The target is a bacterial gamma carbonic anhydrase family protein.

Target sequence: MVPYKEISPKLDNSVFLADGARVVGDVVMEKNGSVWFNAVVRGDVHSIYIGENTNIQDNALIHCTFKKFPTKIGKNVSIGHLAIVHGCTIENGCLIGMGAIIMDDAVIGEDSIVGAGSIVTQGVKIPPRSLVIGSPAKVIRQVTDKEVEGILATTLRYLEYAKGFDFTVG

Starting minibinder sequence: QSLSAAEMLGLARLISARVQFFYEYGKKNGISLKDSYELFKKKYPKAFDNPNVSKYFDKIFKDNDDDDDDDLVIKLLIYF

In silico complex, binder last:
Amino acid sequence: MVPYKEISPKLDNSVFLADGARVVGDVVMEKNGSVWFNAVVRGDVHSIYIGENTNIQDNALIHCTFKKFPTKIGKNVSIGHLAIVHGCTIENGCLIGMGAIIMDDAVIGEDSIVGAGSIVTQGVKIPPRSLVIGSPAKVIRQVTDKEVEGILATTLRYLEYAKGFDFTVG
Amino acid sequence: QSLSAAEMLGLARLISARVQFFYEYGKKNGISLKDSYELFKKKYPKAFDNPNVSKYFDKIFKDNDDDDDDDLVIKLLIYF
């Protein structure tokens, strides 16, 4: 964990930090969260909030826009490998596919899936339970109840993966 | 050989664009996601010259031959 201008991250004791993970500045992470290999969560220009059971996968980047756009990520969210989540809101129970980009002031509504490699452009508001793909991303259908259960299963799987390393932040 | 991070990102974007196209085409024309893929693979073979793309689609369809289109879309978009 890395302080920035005397502000240090506030991570629950249960949060898993993999090797190479960088968590900087004004970051709050709730219980059972995880930051995986070489991911960067950098709260140096605005605040970052990350809810319970949320995983930030390998090489993902979580950042903000200076004093203008914080980043807020809800509970039970999976942020896929190489994703960029920048100055936006990801509501509870979402899956952000690998390599996806979520831009400033966008909102990904609860229980939604952003497909791998998709780009959600600035200011776009995605309704709850949306399957979104493309560059620029478009809603192509509604997420089903089975798929909502699958997203939750993914977050639980990452919690189990973290337990395999048998350590905690503190 | 393993793919670089840049190659993985490019591949993910191409796969997502293909999934979007085949899903929407299939819904409009009343054919399955798999049949849309096979149709365009035959009609425009140069568009599928990247073996990493075609192998990925072929593997997902082979491994999940009982799945409907909605299940296949999710698997194509998250198993990469």

All structures and outcomes here come from computation, so "better" and "worse" describe predicted interfaces rather than measured affinities.

## Mutant 1: S16A+V19I+D70N

Introduced into the starting design, S16A+V19I+D70N produces a predicted loss in binding. Originally, binder S16 hydrogen-bonds to the backbone of target A116, V19 grazes target I133, and D70 holds target R141 through a salt bridge and a backbone hydrogen bond. Alanine lacks the hydroxyl and asparagine the charge, so either could be costly. The mutant cannot be placed reliably on the target, and no single change can be blamed. The starting design stays.

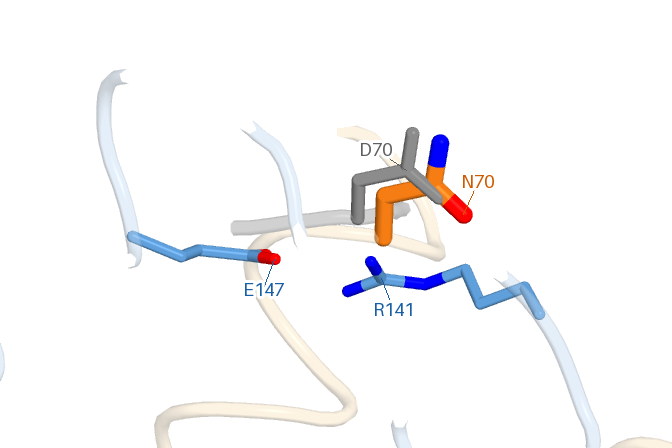
D70N near target R141 and E147, with the old side chain in gray, the new one in orange and target residues in blue. In every panel, a dashed line is a polar contact in that particular model; only those that persist from model to model count as bonds in the text.

## Mutant 2: R13G+V19F+K27M

If we introduce R13G+V19F+K27M, the prediction is looser binding. All three positions lie in the binder's first helix, where R13 rests against target G117, while V19 and K27 brush target I133 and I140. Glycine removes a side chain and tends to destabilize helices, and phenylalanine adds bulk. With no dependable model of this complex, these remain possible causes only, and the changes are dropped.

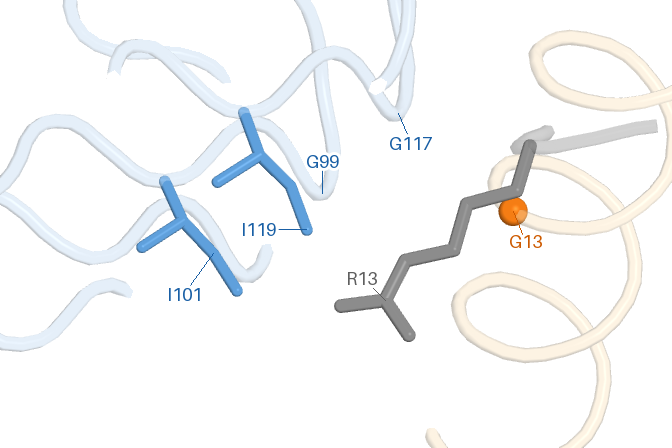
R13G beside target G99, I101, G117 and I119.

## Mutant 3: K27Q+D71H+I74T

The K27Q+D71H+I74T mutant should bind about as well as the starting design, according to the prediction. Binder position 27 loses its faint touch on target I140. In the fifth helix, D71H gives up a salt bridge to target K146 but also removes a negative charge near target E147. I74T trades hydrophobic contact with target L131 for hydrogen bonds to target R141 and E147. The gains and losses may cancel, and none of the changes is kept.

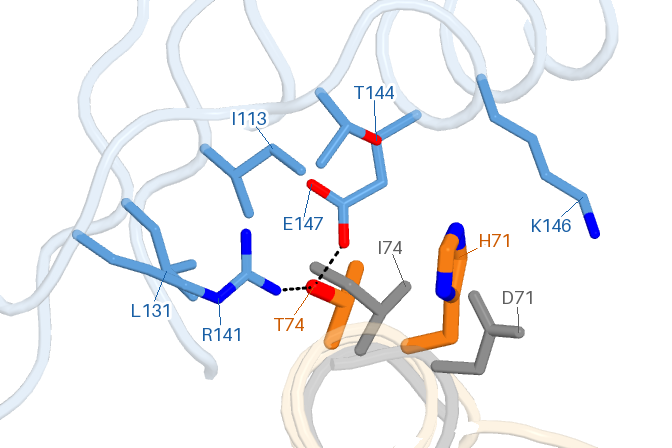
I74T and D71H among target L131, R141, K146 and E147.

## Mutant 4: L77I

Introduced into the starting design, L77I produces a predicted gain in binding. Binder L77, in the fifth helix, lies against target G115 and I133. Isoleucine keeps these contacts, also reaches target L131, and forms a backbone-to-backbone hydrogen bond with target A116. Its branch close to the backbone may suit this hydrophobic patch better.

The first helix adjusts too. Binder R13 gains a hydrogen bond to the backbone of target G117 and contact with target I119, while binder S16 switches its hydrogen bond from target A116 to S118. Binder D71 loses its pairing with target K146 but also moves clear of E147. This mutant becomes the best design so far.

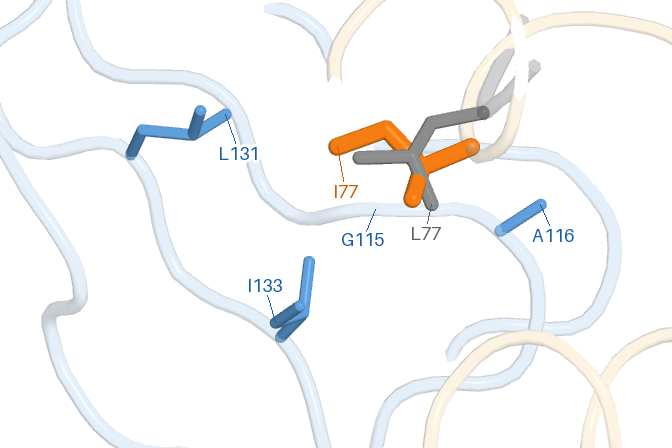
L77I against target G115, A116, L131 and I133.

## Mutant 5: V19L

If we introduce V19L, we expect steady binding. Binder V19 now sits against target I133, and leucine does the same. Although binder V73 picks up contact with target L131, the larger side chain at 19 brings no clear predicted benefit and is not kept.

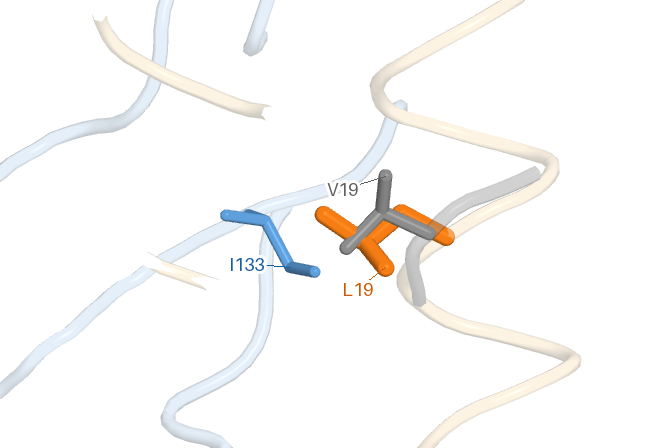
V19L next to target I133.

## Mutant 6: R13S

The R13S mutant is predicted to bind less avidly than the best design so far. Binder R13 donates hydrogen bonds to the backbone of target G99 and G117 and lies along target I119, whereas serine only skims G117. Nearby, binder S16 lets go of target S118 and G134 and returns to A116, and binder Q20 loses its hydrogen bond to the backbone of target I133. The long arginine seems to help seat the whole helix, and it stays.

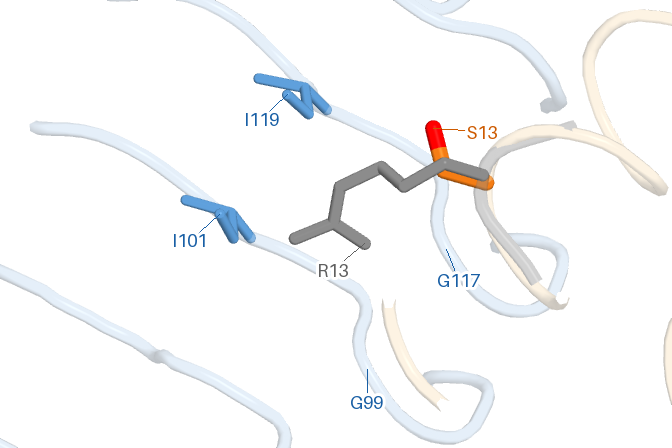
R13S facing target G99, G117 and I119.

## Mutant 7: R13A

Introduced into the best design so far, R13A produces a predicted loss in binding. Like serine, alanine makes only a glancing contact with target G117, and binder S16 and Q20 lose the same hydrogen bonds as before. Because alanine favors helices, the likelier problem is the loss of arginine's reach and hydrogen-bond donors. R13 is retained.

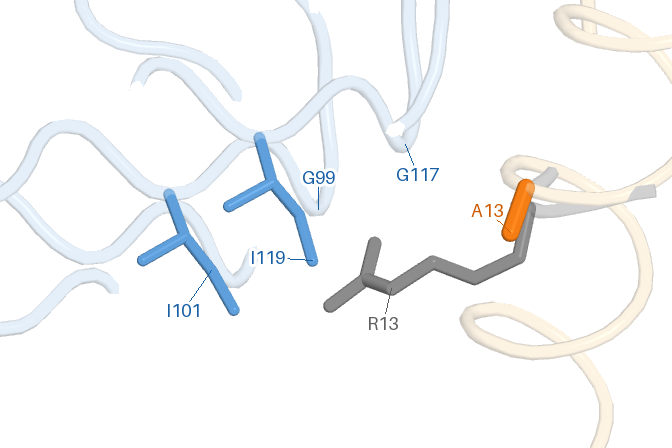
R13A with target G99, I101, G117 and I119.

## Mutant 8: L9V

If we introduce L9V, the modelled result is looser binding. Valine still meets target L82 and G99, as leucine does in the binder's first helix, so the local contacts do not explain the loss. Binder S16, however, again leaves target S118 and G134 for A116. A shorter side chain that is less suited to helices may subtly alter how this helix sits. L9 stays.

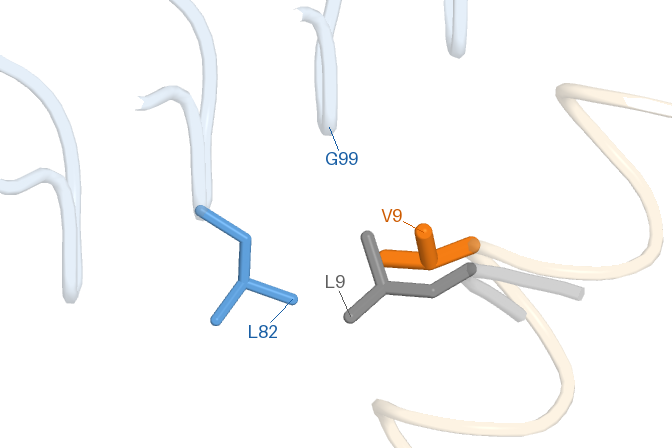
L9V beside target L82 and G99.

## Mutant 9: S16N

The S16N mutant is expected to bind about as avidly as the best design so far. Asparagine preserves the serine's hydrogen bonds to target S118 and the G134 backbone, and adds a bond to the backbone of target A116. Meanwhile, binder R13 loses its hold on target G117 and I119, and binder V19 slips off target I133. The extra bond appears to come at the neighbors' expense, and S16 remains.

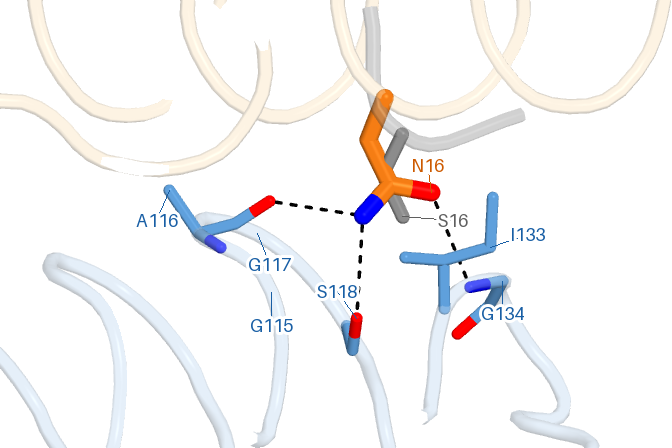
S16N among target A116, G117, S118 and G134.

## Mutant 10: A12M

Introduced into the best design so far, A12M produces a predicted gain in binding. Binder A12 hardly reaches target A116 and G117. Methionine extends to target M98, plausibly covering hydrophobic surface that alanine leaves open. Farther along the helix, binder Q20 comes against target K138 and binder E24 forms a salt bridge with it, although binder L9 loses target G99. The change is carried forward.

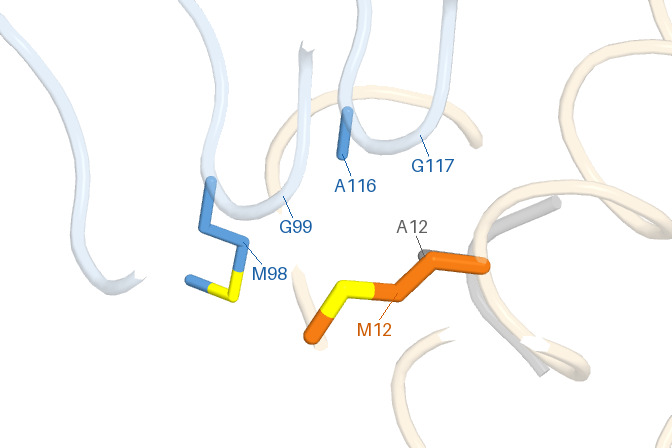
A12M near target M98, A116 and G117.

## Mutant 11: M12S

If we introduce M12S, the prediction is much looser binding. Serine at this binder position rests against target A116 but gives up the contact with target M98. As this is the only change, it supports the inference that position 12 benefits from a sizeable hydrophobic side chain. M12 stays.

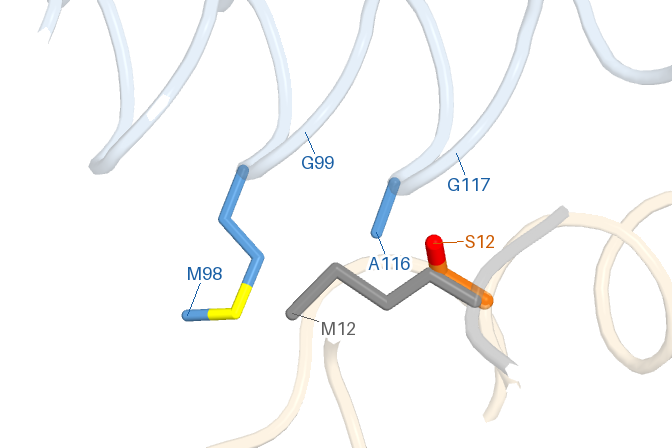
M12S with target M98, G99, A116 and G117.

## Mutant 12: M12Q+R13E+V19I

The M12Q+R13E+V19I mutant is predicted to bind far less avidly than the best design so far. Before the changes, binder M12 contacts target M98, R13 lies against target I119 and S135, and V19 meets target I133. No trustworthy arrangement emerges for the mutant. A polar residue at 12 and a reversed charge at 13 are both plausible causes given the single mutants, but their effects cannot be separated. All three changes are discarded.

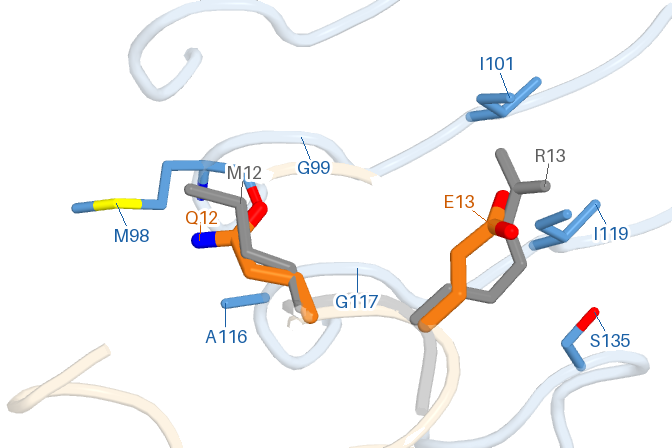
R13E and M12Q laid onto the earlier design's pose, near target M98, G117, I119 and S135.

## Mutant 13: A17T+Y23R+D70A

Introduced into the best design so far, A17T+Y23R+D70A produces a large predicted loss in binding. Binder A17 only brushes target G134, but Y23 lies against target I140 and D70 pairs with target R141. The changes put a positive charge in place of the aromatic ring and remove the arginine's acidic partner, either of which could hurt. The mutant's position on the target is too uncertain to tell, and it is set aside.

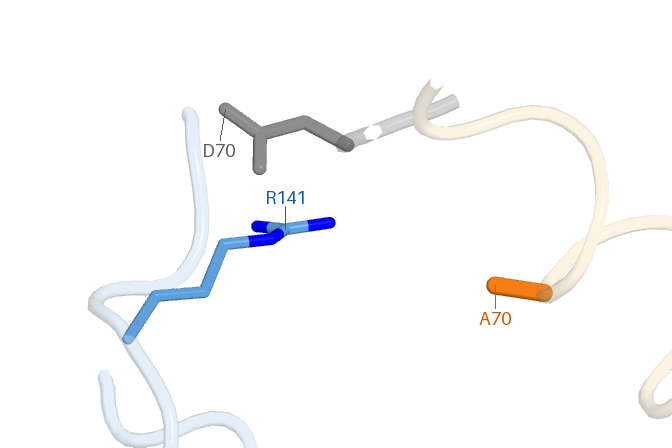
D70A laid onto the earlier design's pose, beside target R141.

## Mutant 14: V19S+I74M+I78L

If we introduce V19S+I74M+I78L, we expect tighter binding. Binder S19 keeps only a light touch on target I133, and M74 contacts target I113, L131 and E147 just as isoleucine does. L78 settles against target L95, which I78 scarcely reaches. Binder V73 also gains contact with target I140, while binder E24 loses its salt bridge to target K138. Closer hydrophobic packing by the fifth helix may explain the gain, though no change is isolated here. All three are carried forward.

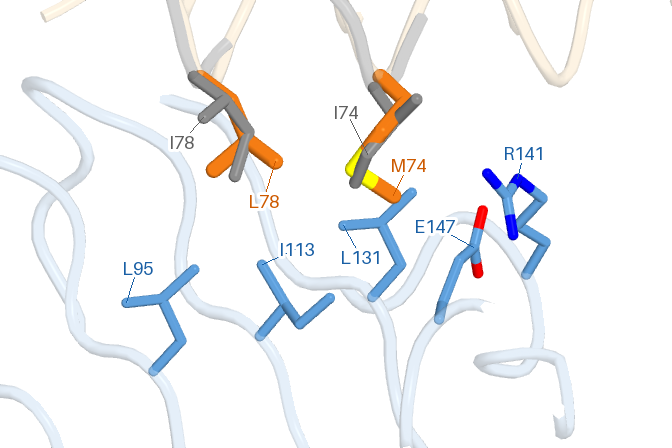
I74M and I78L near target L95, I113, L131 and E147.

## Mutant 15: M12L+A17D+F80Q

The M12L+A17D+F80Q mutant is predicted to bind more avidly than the best design so far. Binder L12 keeps the contact with target M98 and adds A116. Where A17 only skims the target loop, D17 hydrogen-bonds to both the side chain and the backbone of target S135, a good match for a carboxylate.

At the binder's C-terminus, Q80 makes no lasting contact, and binder Y79 takes over from F80 against target M98. Binder L9 regains target G99, while binder L78 leaves target L95. The credit cannot be divided among the changes, and together they form the new best design so far.

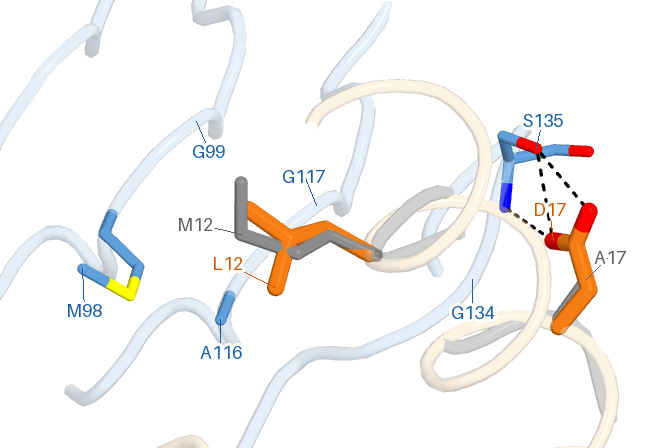
M12L and A17D beside target M98, A116, G134 and S135.

## Mutant 16: M74I

Introduced into the best design so far, M74I produces no net change in predicted binding. Either binder residue contacts target I113, L131 and E147, and the only loss is between binder L9 and target G99. This reversal suggests that I74M contributes little to the gain in mutant 14, although the surrounding sequence now differs. M74 is kept.

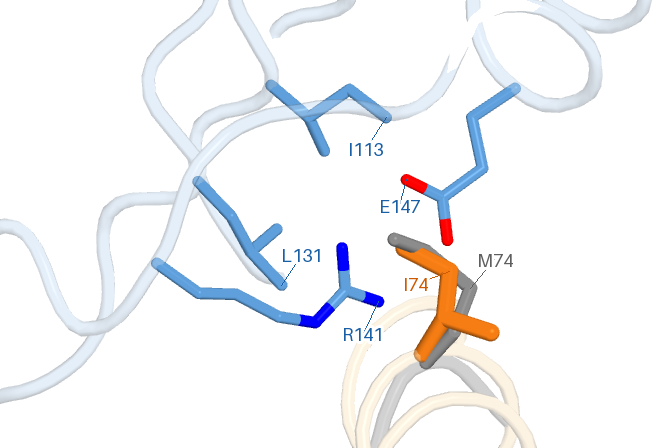
M74I among target I113, L131, R141 and E147.

## Mutant 17: L11V+Q20L+I77V

If we introduce L11V+Q20L+I77V, the prediction is tighter binding. Binder position 11 has no persistent target contact before or after. Q20L gives up contact with target G134 and a hydrogen bond to the backbone of target I133, but places a hydrophobic side chain against I133 and K138. Binder V77 loses target L131 while keeping G115, I133 and the backbone bond to A116. Binder R13 and E24 lose contact with target S135 and I140, respectively.

These mostly subtractive differences do not readily explain the gain. Leucine may suit I133 and the hydrocarbon stem of K138 better than glutamine does, but that change is not tested alone. All three changes are kept.

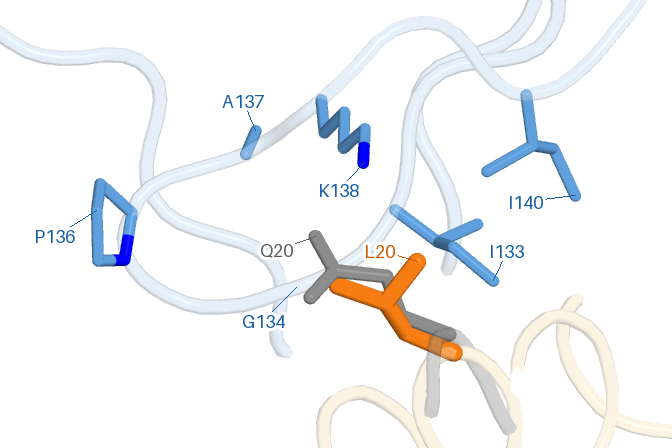
Q20L near target I133, G134, K138 and I140.

## The resulting design

Mutant 17 is the best design overall, with a confidently modelled interface and far better predicted binding than the start. It carries L11V+A12L+A17D+V19S+Q20L+I74M+L77V+I78L+F80Q.

Final sequence: QSLSAAEMLGVLRLISDRSLFFYEYGKKNGISLKDSYELFKKKYPKAFDNPNVSKYFDKIFKDNDDDDDDDLVMKLVLYQ

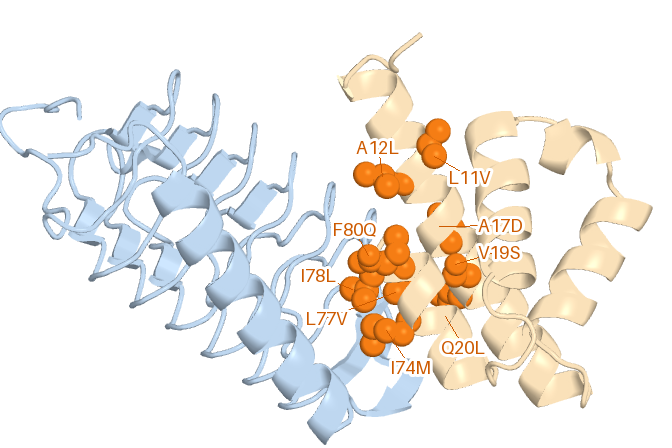
The whole final complex, with the target in pale blue, the binder in pale orange and side chains that differ from the start as orange spheres.

## What the predictions favor

In the binder's first helix, the predictions favor leucine at 9 against target L82 and G99, methionine or leucine at 12 against target M98, and arginine at 13 reaching target G117 and I119. These positions have the clearest support from single changes. Serine or asparagine at 16 supplies hydrogen bonds to target S118 and G134. Aspartate at 17, bonded to target S135, and leucine at 20, against target I133 and K138, are supported only in combinations. Binder Y23 and E24 extend the interface to target I140 and K138, while position 19 accepts valine, leucine or serine.

In the fifth helix, the predictions favor isoleucine over leucine at 77, against target G115 and I133, with a backbone hydrogen bond to target A116. Valine, also branched near the backbone, keeps that arrangement. Isoleucine and methionine serve about equally at 74, against target I113 and L131. Binder D70 holds target R141, and an aromatic residue near the C-terminus lies against target M98.

The predictions argue against valine at 9, small residues at 12 and short side chains at 13. Replacing D70 or Y23 also looks risky, although that evidence comes only from mutants with several changes.